# Editing a minibinder against Spx

The target is the regulatory protein Spx from Bacilli: MKAKLFTATSNTSCRKAIAWLDEYDIPYEEKNLSTTPITIEEIQEILSLTNEGTEEIISKKAYAIKKLKIDFDALSLPQLYKVIQDNPGVLRLPIIHDGRKLQVGYNDDEIRQFLPRWFRLDQFKQLISLSGNI

The starting binder has this sequence: MTREEARRRLERIYRFAFKRFLKRNYDKNKSPYEIVDAFLEQEGKRLEDAESDPVFAPLIAAAERRVEQ

Folding the sequences together gives this model.
Amino acid sequence: MKAKLFTATSNTSCRKAIAWLDEYDIPYEEKNLSTTPITIEEIQEILSLTNEGTEEIISKKAYAIKKLKIDFDALSLPQLYKVIQDNPGVLRLPIIHDGRKLQVGYNDDEIRQFLPRWFRLDQFKQLISLSGNI
Amino acid sequence: MTREEARRRLERIYRFAFKRFLKRNYDKNKSPYEIVDAFLEQEGKRLEDAESDPVFAPLIAAAERRVEQ
Repeated sequence: MKAKLFTATSNTSCRKAIAWLDEYDIPYEEKNLSTTPITIEEIQEILSLTNEGTEEIISKKAYAIKKLKIDFDALSLPQLYKVIQDNPGVLRLPIIHDGRKLQVGYNDDEIRQFLPRWFRLDQFKQLISLSGNI
Repeated sequence: MTREEARRRLERIYRFAFKRFLKRNYDKNKSPYEIVDAFLEQEGKRLEDAESDPVFAPLIAAAERRVEQ
């Protein structure tokens, strides 16, 4: 399965995620939320992969959240979807998933969950061959 | 995506939303049906549709158990 990657412009964690995926040749489809709106179906897919729901994907400390003065715990799902679609800066980004595995934000160790087992073995063999991993 | 996969997705999403709703709106004087009805109304759904819908039917049991303690 091809990974789905949700990003925003001028986001350091998003740049790190892209660099990692490119370095390890992981196929992904990017949607930059600064230029292309997230759909309700995409939000639902992400939420369904969480363990606790909305609180895992919303950045309550973000400037966008403070500016909105919204009580996210009181929103209906249709209201939540509209807020996210109109204000993608409320999301914790990047969001990476393949329909089964989910990572919200960037973490050097957790992003390795997207490596297939055979891919990691292949990279190890290349490192041994003295070709160097630059 | 299969019908079953779509149902499981929606069931998880509504379970999370109902948990939040209970945290804010629990009323010991309301029956489980009244609590679920209020939640579904907020979500733009109807209780009569929910009793036959696998996505929403578990919410009545959750309200009865007060499982979110």

Every structure and every effect on binding described here comes from computation, not from experiment.

## 1. I13Y, F16T and E43I

The binder's Ile13 packs against the target's Gln44, Leu47, Ser48 and Leu77, Phe16 against its Asn51–Gly53 loop, and Glu43 against its Ser76 and Leu77. Is this mutant expected to keep, gain or lose binding relative to the reference, the best design so far?

It is predicted to lose a great deal, and no reliable complex emerges. Tyrosine may crowd position 13, but any of the edits could be responsible. The starting design remains the reference.

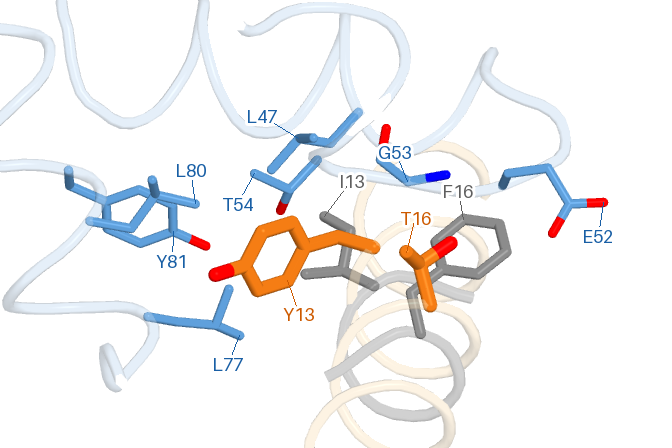
I13Y and F16T overlaid on the reference pose near the target's Leu47, Gly53 and Leu77, with old side chains gray, new ones orange and target residues blue. Only one of the repeated predictions is pictured each time, with dashes for its possible hydrogen bonds; a bond that most other predictions lack is treated as absent in the text.

## 2. R20V

Arg20, on the binder's first helix, hydrogen-bonds to the target's Thr54 and rests against its Asp73. Does R20V make a stronger predicted binder, a weaker one, or no change?

A much weaker one, which the model cannot place with confidence. Valine is short and uncharged, so it probably cannot replace arginine's reach toward this polar, acidic patch.

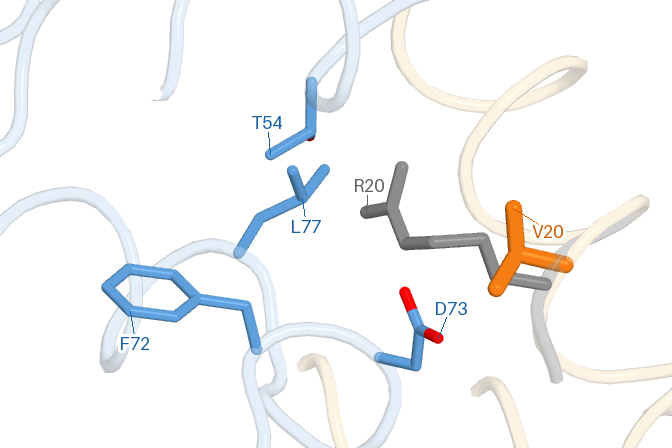
R20V overlaid on the reference pose beside the target's Thr54 and Asp73.

## 3. Q42H

Gln42, on the binder's second helix, leans on the target's Ser76. Is the predicted effect of Q42H on affinity positive, negative or null?

Positive. Histidine keeps that contact and adds hydrogen bonds to the backbone of the target's Ala74 and Ser76, perhaps because its rigid ring presents polar atoms well to the exposed main chain. This mutant becomes the reference.

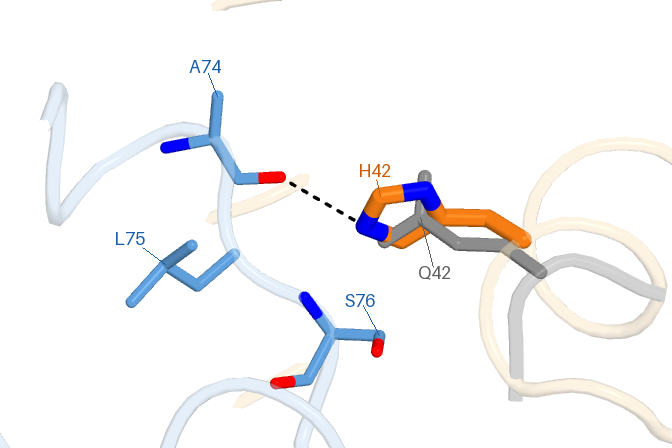
Q42H beside the target's Ala74, Leu75 and Ser76.

## 4. R12K, F16L and A62V

The binder's Arg12 hydrogen-bonds to the backbone of the target's Ser48 and Thr50, and Phe16 covers the target's Asn51–Gly53 loop. Ala62, on the third helix, makes no lasting contact. Should we expect binding to hold, rise or fall?

It is predicted to rise. Lys12 preserves the hydrogen bonds, Leu16 touches the target's Glu52 and Gly53 but not Asn51, and Val62 stays out of the interface. These contacts do not explain the gain, and no single edit can claim it. All three join the reference.

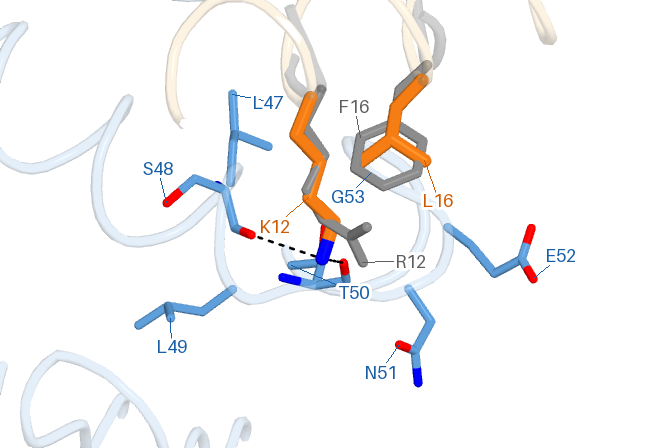
F16L and R12K along the target's Ser48 to Gly53.

## 5. I13L, L16Y and R20E

The binder's Ile13 sits against the target's Leu47 and Leu77, Leu16 against its Glu52 and Gly53, and Arg20 against its Thr54 and Asp73. Where does this mutant belong in prediction: stronger, weaker or unchanged?

Far weaker, with no dependable binding pose. Glutamate near the target's Asp73 invites repulsion, though the reshaped side chains at 13 and 16 may also contribute.

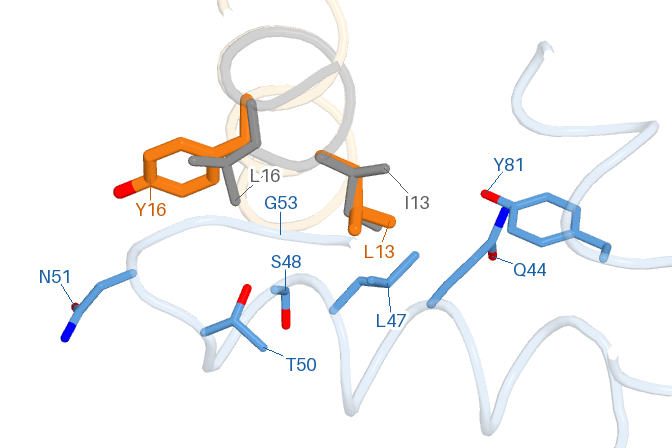
L16Y and I13L overlaid on the reference pose near the target's Leu47, Asn51 and Gly53.

## 6. R9K, L10I and I13A

On the binder's first helix, Arg9 forms a salt bridge with the target's Glu45, Leu10 grazes its Gln44, and Ile13 packs between its Leu47 and Leu77. Is the computed effect on affinity positive, negative or null?

Strongly negative. Lys9 keeps the salt bridge and Ile10 packs on the target's Gln44, but Ala13 only brushes its Leu77 and Tyr81. Lost hydrophobic packing at 13 is the likeliest cause, although that edit is not tested alone.

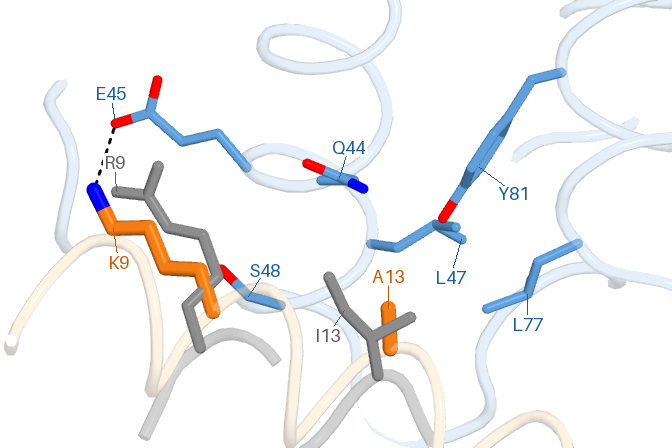
R9K and I13A facing the target's Glu45, Leu47 and Leu77.

## 7. F21W, K30L and E68A

The binder's Phe21 (first helix), Lys30 (a loop) and Glu68 (third helix) have no steady contact with the target. Is this mutant likely to keep, gain or lose binding?

It is predicted to gain, although the new residues also stay off the target. The binder's Leu16 picks up the target's Asn51, and Arg20 and Arg24 form salt bridges with its Asp73. Arg20 gives up its hydrogen bond to the target's Thr54 and its packing on Asp73, while Arg24 leaves the target's Ala74. The edits may subtly reposition the first helix, but their shares are unknown. All three enter the reference.

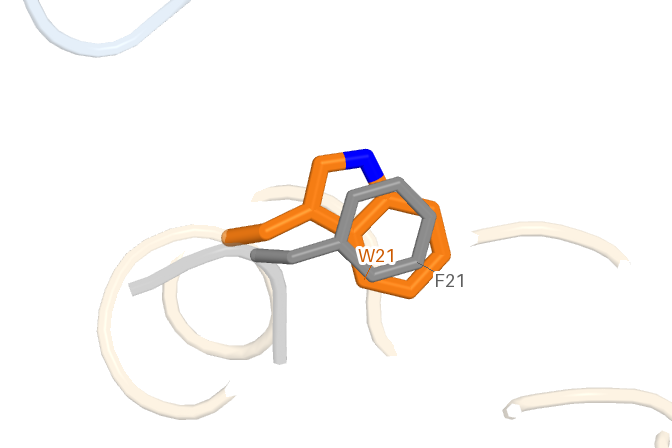
F21W, with no target residue near enough to be drawn.

## 8. I13V

The binder's Ile13 nestles among the target's Gln44, Leu47, Ser48 and Leu77. Does I13V sort as a stronger predicted binder, a weaker one, or no change?

Essentially no change. Valine reaches the same residues, although the binder's Leu16 slips off the target's Asn51. A similarly branched hydrophobic side chain, one carbon smaller, apparently fills this site adequately. The reference keeps Ile13.

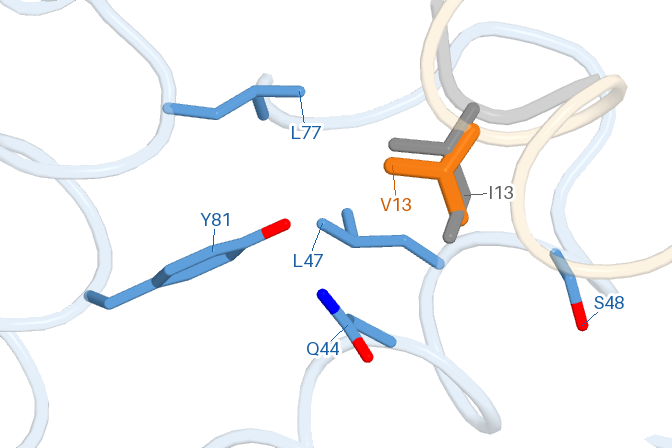
I13V among the target's Gln44, Leu47, Ser48 and Leu77.

## 9. R20V

The binder's Arg20 now touches the target's Thr54 and forms salt bridges with its Glu55 and Asp73, close to its positively charged Lys60. In this setting, is the predicted effect of R20V positive, negative or null?

Negative. Valine merely packs on the target's Asp73, and the binder's Leu16 and Arg24 lose some packing too. The salt bridges seem to outweigh any repulsion from the target's Lys60.

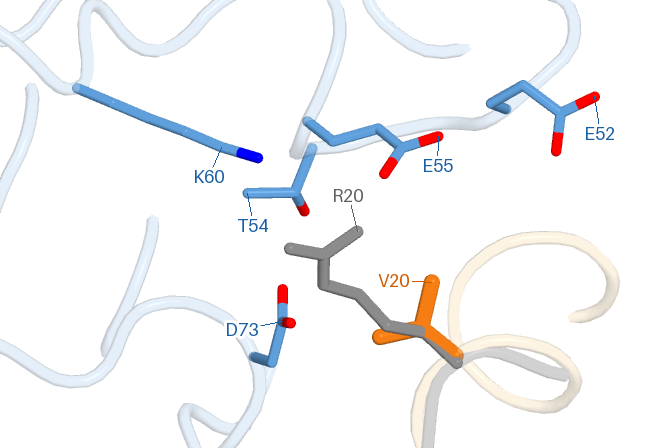
R20V near the target's Thr54, Glu55, Lys60 and Asp73.

## 10. K12R, L16M and R24E

The binder's Lys12 bonds to the target's backbone at Ser48 and Thr50, Leu16 covers its Asn51–Gly53 loop, and Arg24 pairs with its Asp71 and Asp73. Would you expect binding to be kept, gained or lost?

The prediction is a heavy loss, with no trustworthy pose. Arginine has already served at 12, so suspicion falls more on R24E, which would set a negative charge against two target aspartates.

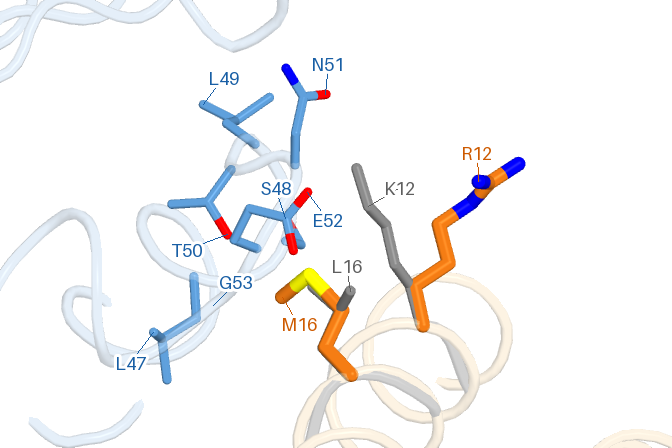
L16M and K12R overlaid on the reference pose along the target's Ser48 to Gly53.

## 11. K12Y, Y14F and E43L

The binder's Lys12 hydrogen-bonds to the target's Ser48 and Thr50 backbone. Tyr14 and Glu43 both touch the target's Leu77, with Glu43 also bonding to its backbone. Is the modelled binder stronger, weaker or the same?

Much weaker, and its placement is uncertain. Each edit removes or displaces a polar group, so lost hydrogen bonds are a plausible cause, but the blame cannot be divided.

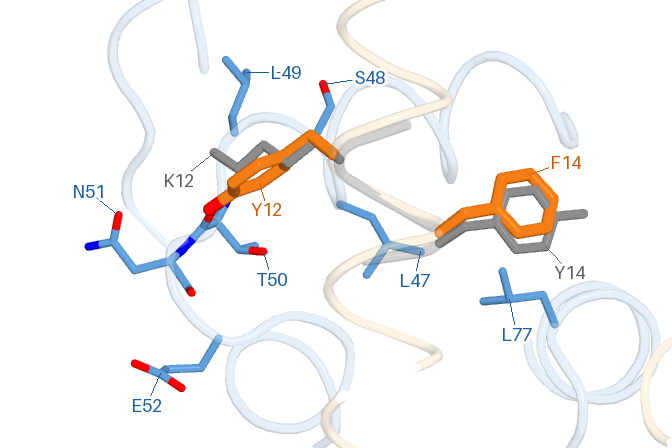
K12Y and Y14F overlaid on the reference pose near the target's Ser48, Thr50 and Leu77.

## 12. Y14F

The binder's Tyr14 lies against the target's Leu77, and this edit removes only its hydroxyl. Is the expected effect on affinity positive, negative or null?

Negative. Phenylalanine still touches the target's Leu77. Elsewhere, the binder's Leu16 loses the target's Asn51 and Gly53, while His42 recovers a backbone hydrogen bond to its Ala74. The hydroxyl seems to matter, but the local contacts do not show why.

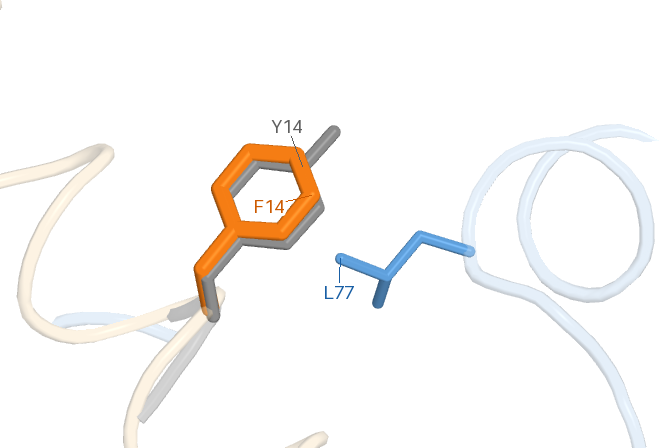
Y14F beside the target's Leu77.

## 13. L10V, L16M and R20L

The binder's Leu10 skims the target's Gln44, Leu16 lies on its Asn51–Gly53 loop, and Arg20 bridges its Glu55 and Asp73. Is this mutant expected to keep, gain or lose binding?

It is predicted to lose binding. Val10 falls out of contact and Met16 preserves the loop contacts, while Leu20 only packs on the target's Asp73. As with R20V, the missing salt bridges are the probable cost.

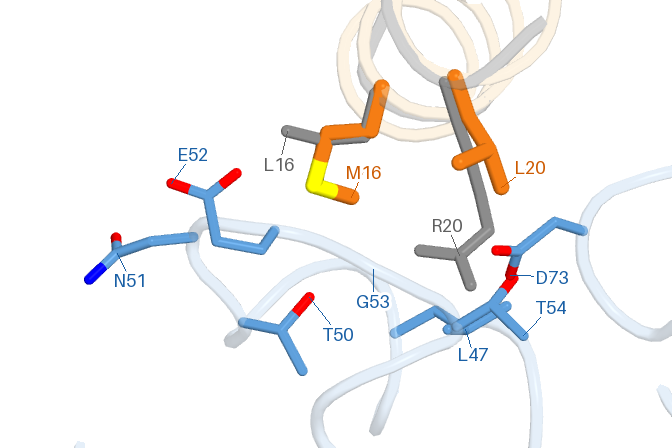
L16M and R20L near the target's Asn51 to Thr54 and Asp73.

## 14. R20Y

The binder's Arg20 offers a positive charge to the target's Glu55 and Asp73. With tyrosine there, is the predicted binder stronger, weaker or unchanged?

Far weaker. Tyrosine packs on and hydrogen-bonds to the target's Asp73, but both salt bridges vanish, and the binder's Leu16 loses the target's Gly53. Size and hydrogen bonding appear to be poor substitutes for charge here.

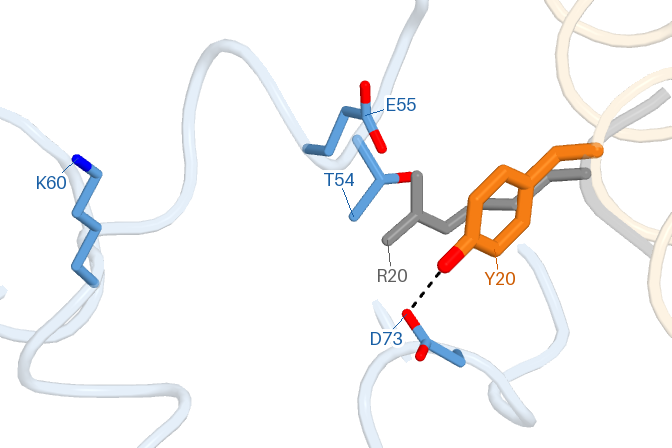
R20Y near the target's Thr54, Glu55, Lys60 and Asp73.

## 15. R9Y, K12Q and E43L

The binder's Arg9 pairs with the target's Glu45, while Lys12 and Glu43 bond to the target's backbone, at Ser48 and Thr50 and at Leu77 respectively. Is the computed effect on affinity positive, negative or null?

Sharply negative, and the model finds no convincing arrangement. Tyr9 cannot form a salt bridge and Leu43 has no polar group, so several anchors may fail together.

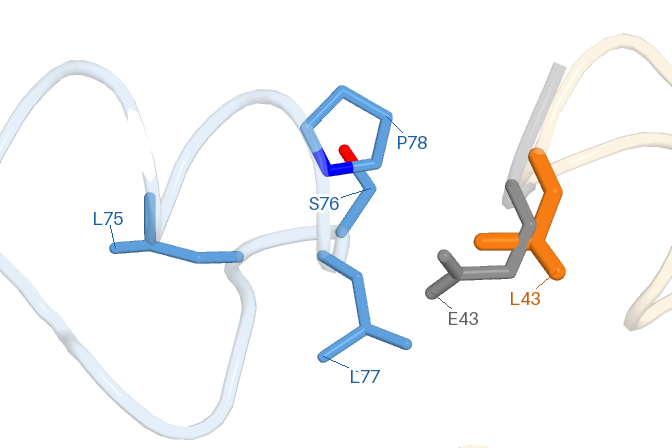
E43L overlaid on the reference pose beside the target's Ser76, Leu77 and Pro78.

## 16. I13G, H42R and E43Q

The binder's Ile13 packs on the target's Leu47 and Leu77, His42 on its Ser76, and Glu43 on its Ser76 and Leu77. Is binding likely to hold, rise or fall?

It is predicted to fall steeply, leaving the pose in doubt. Glycine removes the side chain at 13 and tends to destabilize helices, which could suffice, though the other edits may add to the loss.

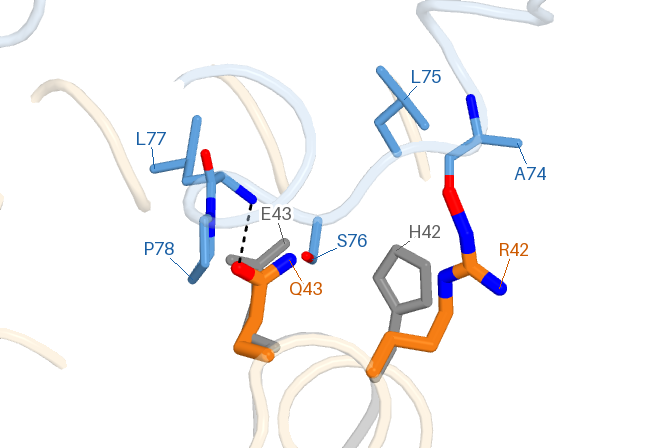
E43Q and H42R beside the target's Ala74 to Pro78.

## 17. L10K, R20I and E43Q

The binder's Leu10 scarcely reaches the target's Gln44, Arg20 pairs with its Glu55 and Asp73, and Glu43 bonds to its Leu77 backbone. Which bin fits the prediction: stronger, weaker or no change?

Weaker by a wide margin, with no credible complex. Isoleucine lacks the charge that position 20 seems to need, but the effects of L10K and E43Q cannot be separated from it.

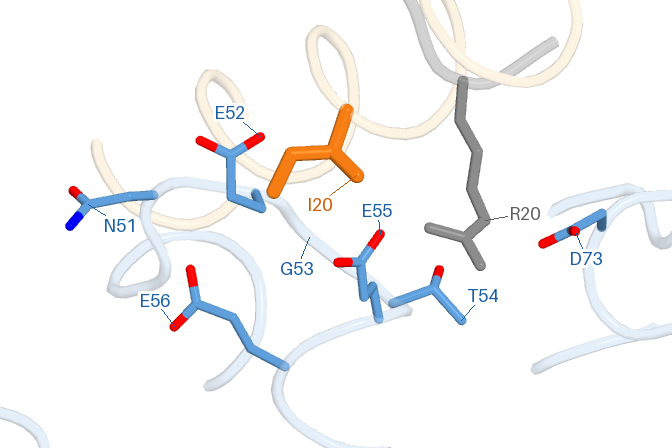
R20I overlaid on the reference pose near the target's Thr54, Glu55 and Asp73.

## 18. R9G, L16N and R20E

The binder's Arg9 pairs with the target's Glu45, Leu16 covers its Asn51–Gly53 loop, and Arg20 pairs with its Glu55 and Asp73. Is the modelled effect on affinity positive, negative or null?

Strongly negative. Gly9 only grazes the target's Ser48, Asn16 touches just its Glu52, and Glu20 sits near the like charges of its Glu55 and Asp73. Lost packing, lost salt bridges and new repulsion probably combine.

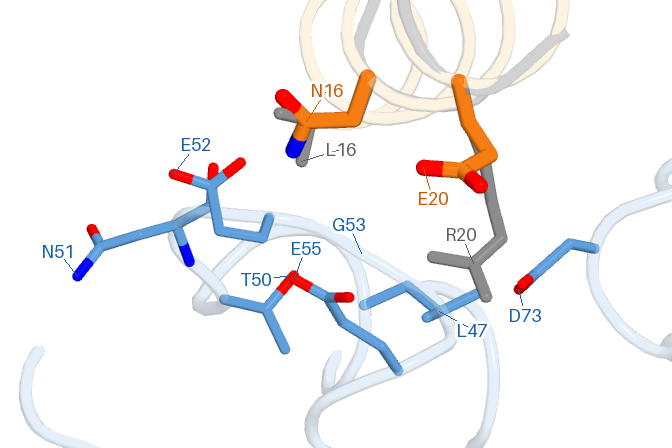
L16N and R20E near the target's Glu52, Glu55 and Asp73.

## 19. R9H, L16S and R24D

The binder's Arg9 forms a salt bridge with the target's Glu45, and Arg24 with its Asp71 and Asp73. Between them, Leu16 rests on the target's Asn51–Gly53 loop. Is this mutant expected to keep, gain or lose binding?

It is predicted to lose much of it, and no well-defined pose remains. Histidine is shorter and mostly neutral, serine covers little surface, and aspartate would face like charges, so each may contribute.

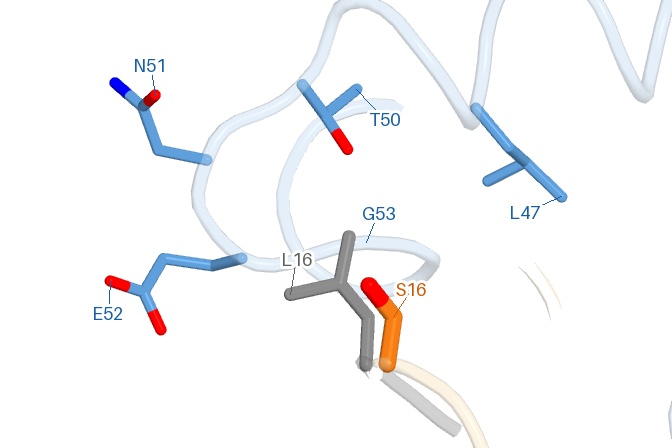
L16S overlaid on the reference pose near the target's Asn51, Glu52 and Gly53.

## What Spx wants from a binder

The best design is mutant 7, which carries R12K, F16L, F21W, K30L, Q42H, A62V and E68A. Its interface is modelled with confidence, and it is predicted to bind far better than the starting design.

Its sequence is: MTREEARRRLEKIYRLAFKRWLKRNYDKNLSPYEIVDAFLEHEGKRLEDAESDPVFAPLIAVAERRVAQ

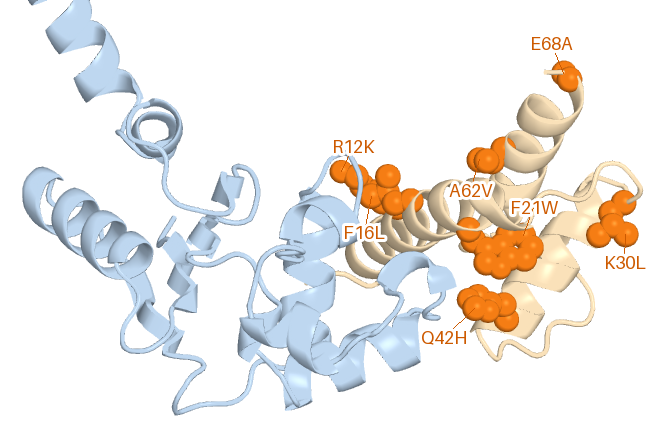
The final complex, with the target pale blue, the binder pale orange and side chains that differ from the start as orange spheres.

The predictions favor a first helix with a hydrophobic center flanked by positive charges. At the center, binder position 13 suits isoleucine or valine against the target's Leu47 and Leu77, with Tyr14 and Ala17 also touching Leu77. Leucine at 16 covers the target's Asn51–Gly53 loop. On the flanks, Arg9 meets the target's Glu45, Lys12 its Ser48 and Thr50 backbone, Arg20 its Glu55 and Asp73, and Arg24 its Asp71 and Asp73.

On the binder's second helix, the predictions favor histidine at 42 beside the target's Ser76, and the best design retains Glu43 against the target's Leu77 backbone. Edits away from the interface can also help, at least in combination.

Single edits argue against giving up the charge of Arg20 or the hydroxyl of Tyr14. Combined edits suggest, less firmly, avoiding acidic residues at 20 and 24, tiny or bulky ones at 13, small polar ones at 16, and replacements for Glu43 or the positive charge at 9.